Editing a nanobody against a bacterial metal antiporter

The target was the cadmium, cobalt and zinc/H(+)-K(+) antiporter of a Bacteroidales bacterium, or possibly one domain of it.

Target sequence: MINIDEIEKTVMALMNVKNVHDLHVWSVDGEYNVLTIHVVLTKPLSMAELHSLKKEIRRRLFSLNVQHSTIEFETPDEDCELEECC

Starting nanobody, numbered sequentially like the target: QVQLVEYGGGSVQAGGYLRLSCVASGSVSSIIATGWYRQAPGKERELVASILSDGFLIYADSVKGRFTISRDNAKNTVYLQMNSLKPEDTAVYYCAAKLLRPPGILYWGQGTQVTVSS

Predicted starting complex, target first:
């Protein structure tokens, strides 16, 4: 059983995460759950920091019964809907 | 809505230890995560360790096994125990907190200097 609200809450609690969106979950065979998610960062992160954040997100999602996750990171300015961002 | 004050910075020789404290006041019941960041001269501010309201701990790879974050809820204080310090740990250390509302916003302390000499 996948709890979408718990997933969002868990990822949003991470210090460098500003927001999440475009979250999709499906089951491959009833017991193997796959997730895709877009994660907006609070600030630009180095490649090393992104790697660590991705690993942490995957670890937490695994504890919520998500065995595989595809994570797309977005900078804060990618979350801007106005023609003149920021 | 939350104020953070760091204590415990200072100078120490390589191999030494320091313990930082971050005391929170204001809307402390709304804190969902507290963490320590550091910024060395000419470098970007980076997350070192964090503790979530459910007790979950996160460490940067560069400090795993050497640094320990902990929390005393009765004192609204989060600690960073720094052992086996290296010159590359020299930085200003900042406490930061994330509240349930507004989401996605970090509140910062003023920072405390940690200097590790060889």
């Amino acid at each position: 059983m996948i709890n979408i609200d718990e997933i969002e809450k868990t990822v949003m609690a991470l210090m460098n995460v500003k927001n999440v969106h475009d979250l999709h979950v499906w089951s491959v065979d009833g017991e193997y759950n796959v997730l895709t998610i877009h994660v907006v960062l609070t600030k630009p992160l180095s490649m090393a920091e992104l790697h660590s954040l991705k690993k942490e997100i995957r670890r937490r999602l695994f504890s919520l019964n998500v065995q595989h996750s595809t994570i797309e990171f977005e900078t804060p300015d990618e979350d801007c809907e106005l023609e003149e961002c920021c | 809505q939350v104020q953070l004050v760091e204590y415990g910075g200072g100078s120490v020789q390589a191999g030494g230890y320091l313990r930082l404290s971050c005391v929170a006041s204001g809307s402390v019941s709304s804190i969902i995560a507290t963490g320590w960041y550091r910024q060395a001269p000419g470098k970007e501010r980076e997350l070192v360790a964090s503790i979530l309201s459910d007790g979950f701990l996160i460490y940067a790879d560069s400090v795993k096994g050497r640094f320990t974050i902990s929390r005393d809820n009765a004192k609204n204080t989060v600690y960073l125990q720094m052992n086996s310090l290296k010159p590359e740990d020299t930085a200003v250390y900042y406490c930061a907190a994330k509240l349930l509302r507004p989401p996605g916003i970090l509140y910062w302390g003023q920072g405390t200097q940690v200097t590790v000499s060889s």

Every structure and every effect on binding described here came from computation, not experiment.

The first round combined the binder edits S50G and D54T, and predicted binding was greatly reduced. In the starting nanobody, S50 lay against target M15, and D54 formed a salt bridge with target R60. The variant had no reliable modelled pose, and neither edit could be singled out. The starting sequence remained the working design.

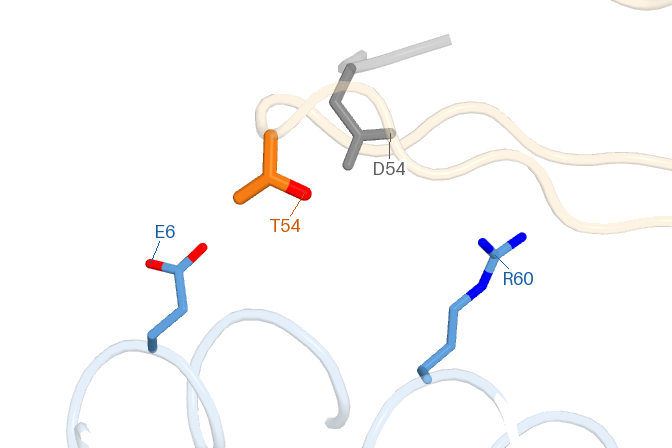
D54T near target E6 and R60, with the old side chain in gray, the new one in orange and target residues in blue. Dashes in these pictures mark polar contacts in a single prediction; the text counts only contacts that most of the models share.

Round two tried L106Y in CDR3, which was expected to hurt binding. The leucine had packed against target M15. Tyrosine kept that contact, reached target T42 and hydrogen-bonded to the backbone of target M15 and V17. These added contacts did not explain the loss.

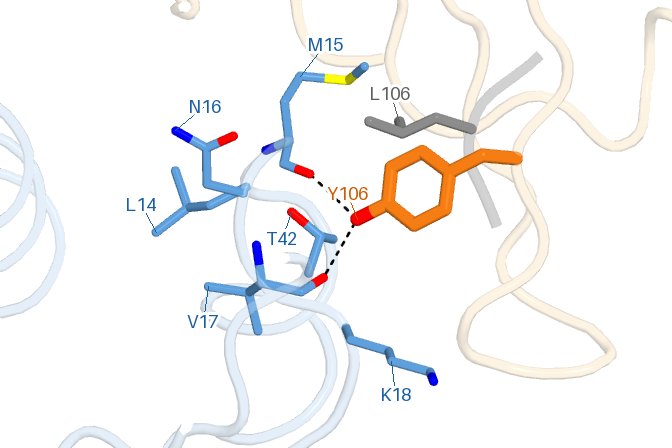
L106Y beside target M15, V17 and T42.

Round three paired A33I with P102Y, and predicted binding fell sharply. Binder A33 in CDR1 had only grazed target A13 and M15, while P102 in CDR3 had no lasting contact. The variant could not be placed with confidence. Isoleucine may have been too bulky, but either edit could have been responsible.

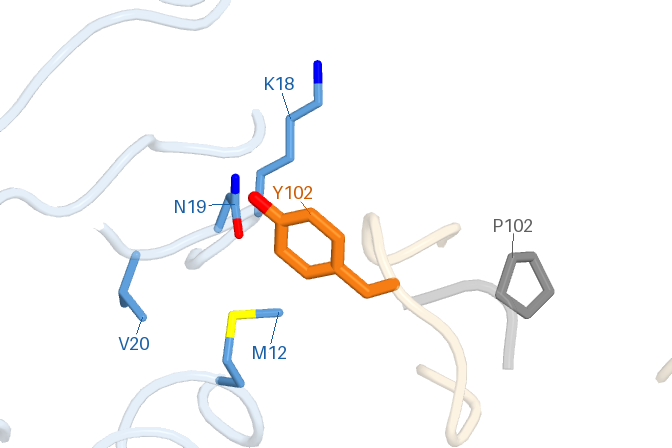
P102Y, overlaid on the earlier pose, near target M12, K18, N19 and V20.

L57F and P103L, in round four, reduced predicted binding. Binder position 57 made no stable target contact with either side chain. Leucine at 103 packed against target M12, which proline had only brushed, but binder F56 lost its contact with target E56, perhaps offsetting that gain.

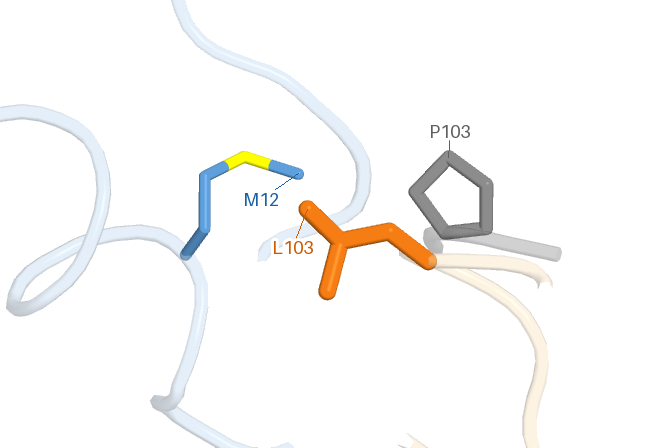
P103L next to target M12.

In round five, L106A alone was expected to hurt binding badly. Alanine lacks most of the carbon with which leucine had covered target M15, and no dependable pose emerged. This suggested that the interface needed a substantial nonpolar side chain here.

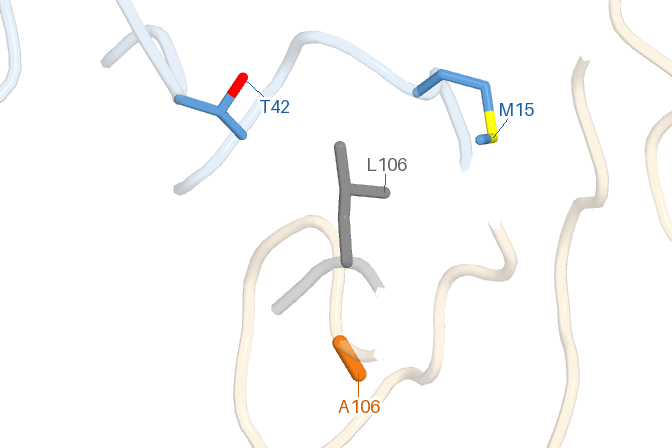
L106A, overlaid on the earlier pose, with target M15 and T42.

Round six brought I32M and K98L, and predicted binding was greatly reduced. Binder I32 had rested on target A13. K98 in CDR3 had packed against target A13 and M15 and hydrogen-bonded to the backbone of target M12, L14 and V17. Lysine's ammonium group suits the carbonyls exposed where a helix ends, and leucine offers no such donor. That probably contributed to the lack of a convincing pose, although K98L was not tested alone.

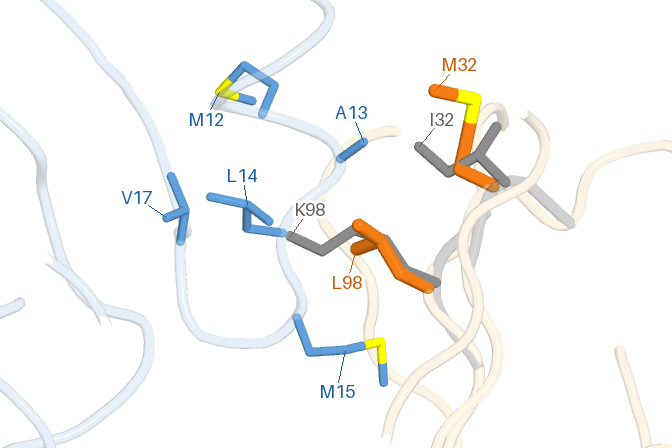
K98L and I32M, overlaid on the earlier pose, by target M12 to M15 and V17.

Round seven made L52E and L57M in CDR2, and predicted binding was improved. Glutamate kept leucine's packing on target A13 and took over the salt bridge to target R60 from binder D54. Binder Y37 and L106 gained contacts with target K43 and T42, respectively, while binder I58 lost target E56. Since M57 made no stable contact, the glutamate seemed the likelier cause. Both edits entered the working design.

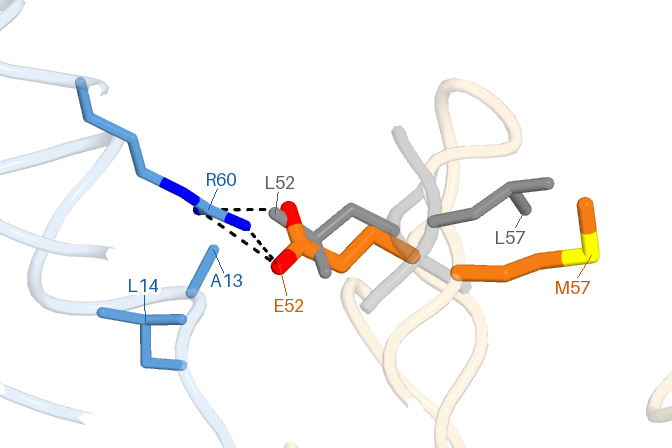
L52E and L57M with target A13, L14 and R60.

A33P and L106F followed in round eight and were expected to hurt considerably. Binder A33 had sat at the edge of target A13 and M15, and L106 on target M15 and T42. The variant's pose was uncertain. Proline might have distorted CDR1, or the aromatic ring might have fitted poorly.

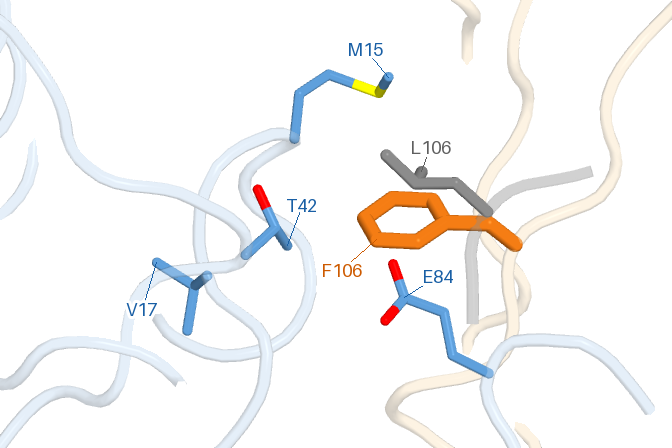
L106F among target M15, V17, T42 and E84.

Round nine tested L106F by itself, and predicted binding again dropped steeply. Phenylalanine still touched target M15 and T42. Binder Y37 lost target K43, but other contacts appeared, leaving the size of the drop unexplained. Together with the tyrosine and alanine results, this implied a preference for leucine's size and branched shape.

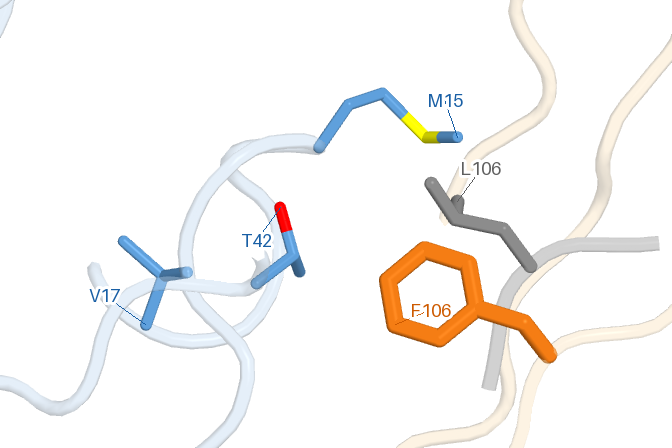
L106F against target M15, V17 and T42.

With E52V in round ten, predicted binding was much reduced. Valine stayed on target A13 but could not pair with target R60, which returned to binder D54. Binder L106 also lost target M15 and T42, and Y37 lost target K43. The salt bridge apparently served better from position 52 than from 54, perhaps by seating the whole nanobody more favorably.

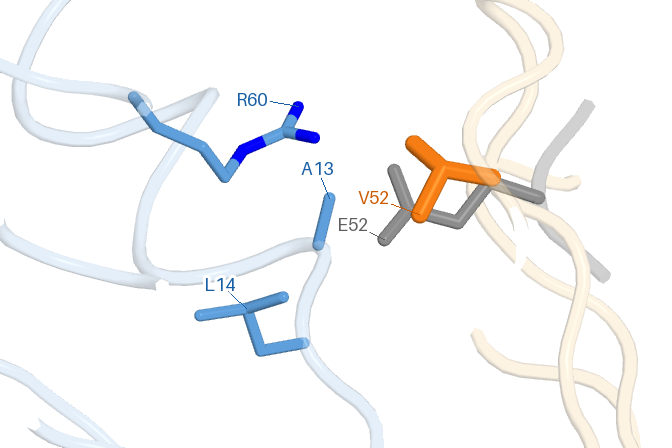
E52V near target A13, L14 and R60.

Round eleven combined A96S and K98I, which were expected to hurt binding severely. Binder A96 had scarcely reached target M15, whereas K98 had supplied the hydrogen bonds to the target backbone. No reliable pose was found. A second nonpolar replacement thus pointed to the lysine's importance, though again alongside another edit.

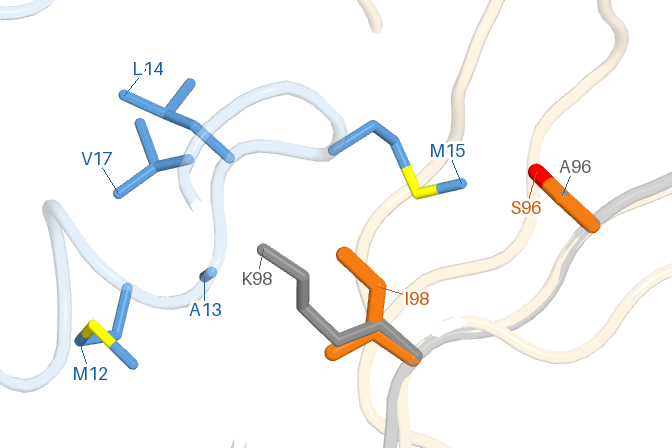
K98I and A96S, overlaid on the earlier pose, by target M12 to M15 and V17.

Round twelve tried F56R in CDR2, which was expected to help. Phenylalanine had packed against target E56 and R60. Arginine still lay along R60 and added a hydrogen bond to target T10. That bond seemingly outweighed the closeness of two positive charges, which binder E52 may have softened. R56 was carried into the working design.

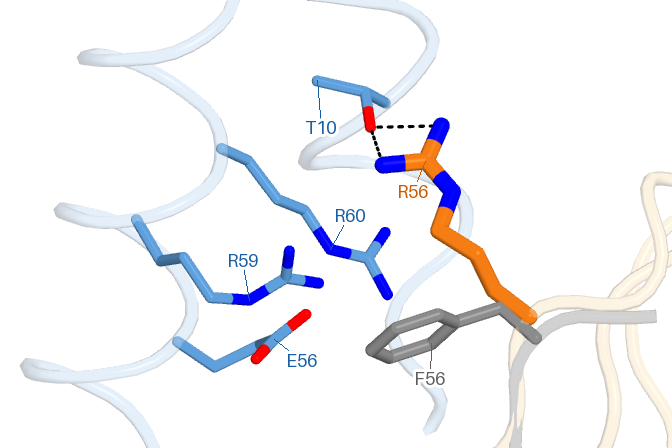
F56R with target T10, E56, R59 and R60.

In round thirteen, E52F and the reversal R56F greatly reduced predicted binding. Binder F52 packed against target A13, L14 and R60, and F56 against target E56, R59 and R60. However, the salt bridge to R60 and the hydrogen bond to target T10 were gone. Broader packing appeared to be a poor substitute for those polar contacts.

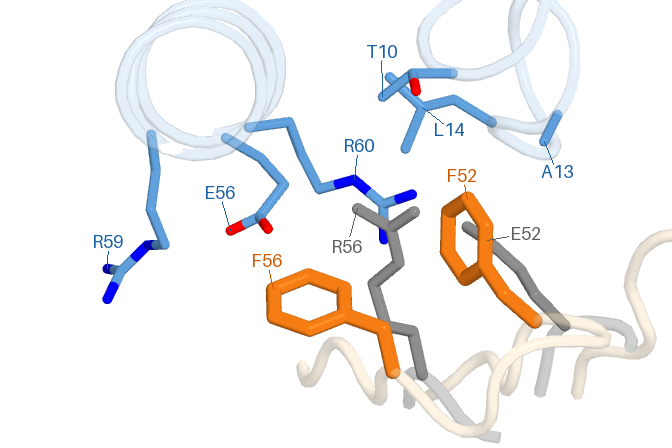
E52F and R56F among target T10, A13, L14, E56, R59 and R60.

Round fourteen introduced G35D and P103F, with a large loss in predicted binding. Binder G35 had lightly touched target M15, and P103 had skimmed target M12 and K18. The variant could not be positioned reliably. Burying a charge beside methionine was one plausible cost, but the new ring could not be excluded.

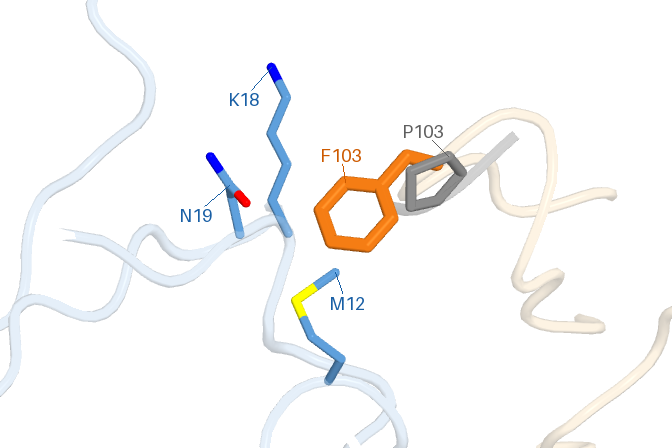
P103F, overlaid on the earlier pose, near target M12, K18 and N19.

Round fifteen paired R56F with P102Y, and predicted binding was reduced. Phenylalanine again traded the hydrogen bond to target T10 for wider packing, and binder L106 lost target M15. Y102, like proline, found no steady partner, so the reversal was the more likely cause.

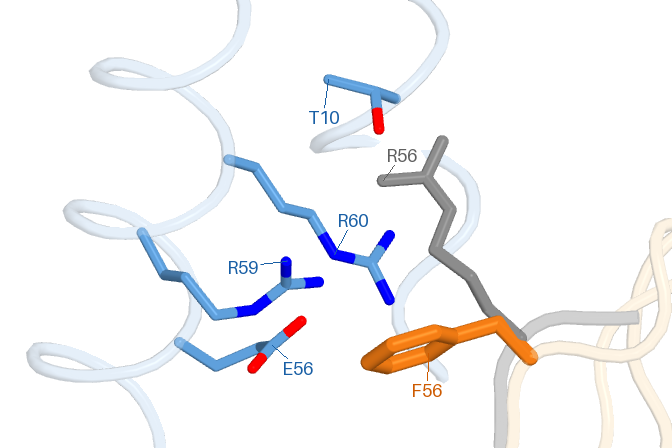
R56F beside target T10, E56, R59 and R60.

I32Y and E52F, in round sixteen, were expected to hurt greatly. Tyrosine packed on target A13, which isoleucine by then only grazed. F52 touched target L14 but gave up A13 and the bridge to R60, while binder R56 lost its bond to target T10 and L106 lost target M15. The result fitted a need for glutamate at 52 without clearing I32Y.

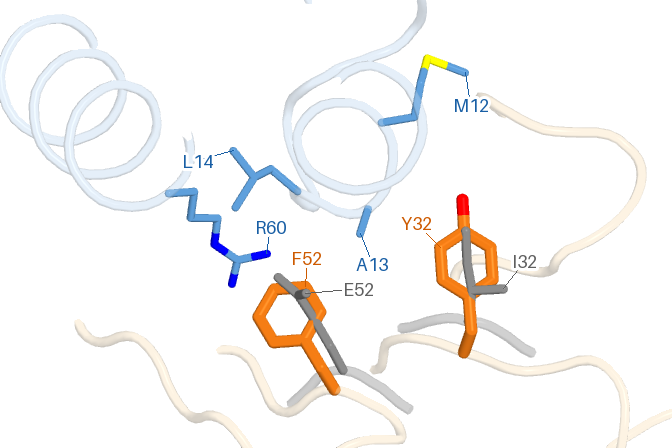
E52F and I32Y with target M12, A13, L14 and R60.

Round seventeen made S50G alone, which reduced predicted binding. Glycine lost serine's contact with target M15, and binder L106 slipped off the same residue. Even this small CDR2 side chain seemed to help enclose the methionine.

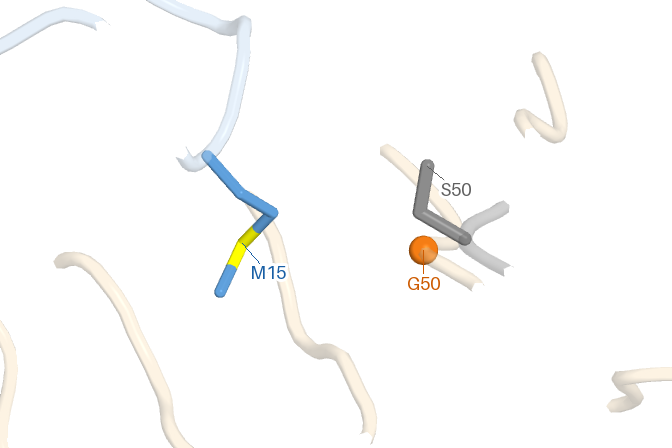
S50G next to target M15.

The best design was therefore that of round twelve, carrying L52E, F56R and L57M. Its interface was modelled with confidence, and its predicted binding was greatly improved over the start.

Final sequence: QVQLVEYGGGSVQAGGYLRLSCVASGSVSSIIATGWYRQAPGKERELVASIESDGRMIYADSVKGRFTISRDNAKNTVYLQMNSLKPEDTAVYYCAAKLLRPPGILYWGQGTQVTVSS

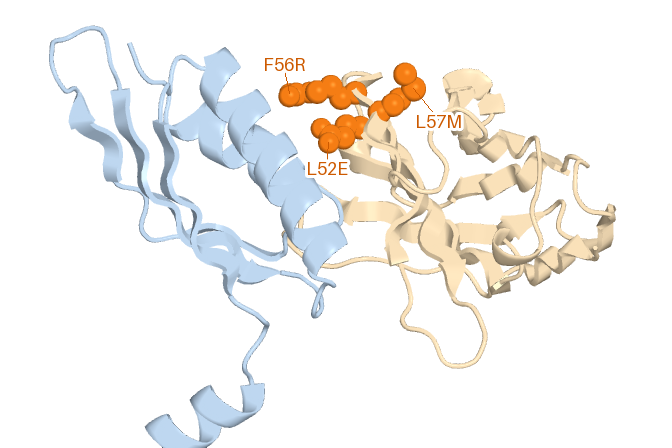
The final complex, with the target in pale blue, the binder in pale orange and the changed side chains as orange spheres.

For this target, the predictions favored a binder that surrounded target M15 with Y37, L47, S50, K98 and L106. Leucine suited position 106 better than alanine or an aromatic ring, and serine suited 50 better than glycine. Lysine at 98 appeared to anchor the target backbone at M12, L14 and V17. The framework hydrogen bonds from Y37 to target N16 and from R45 to target K43 were present in the final model, but those positions were never edited.

Around target R60, the predictions favored polar partners: glutamate at binder 52 for the salt bridge, and arginine at 56 to reach target T10. They argued against nonpolar replacements at binder 52 and 56 and, on the weaker evidence of paired edits, against removing K98 or enlarging positions 33, 35 and 103.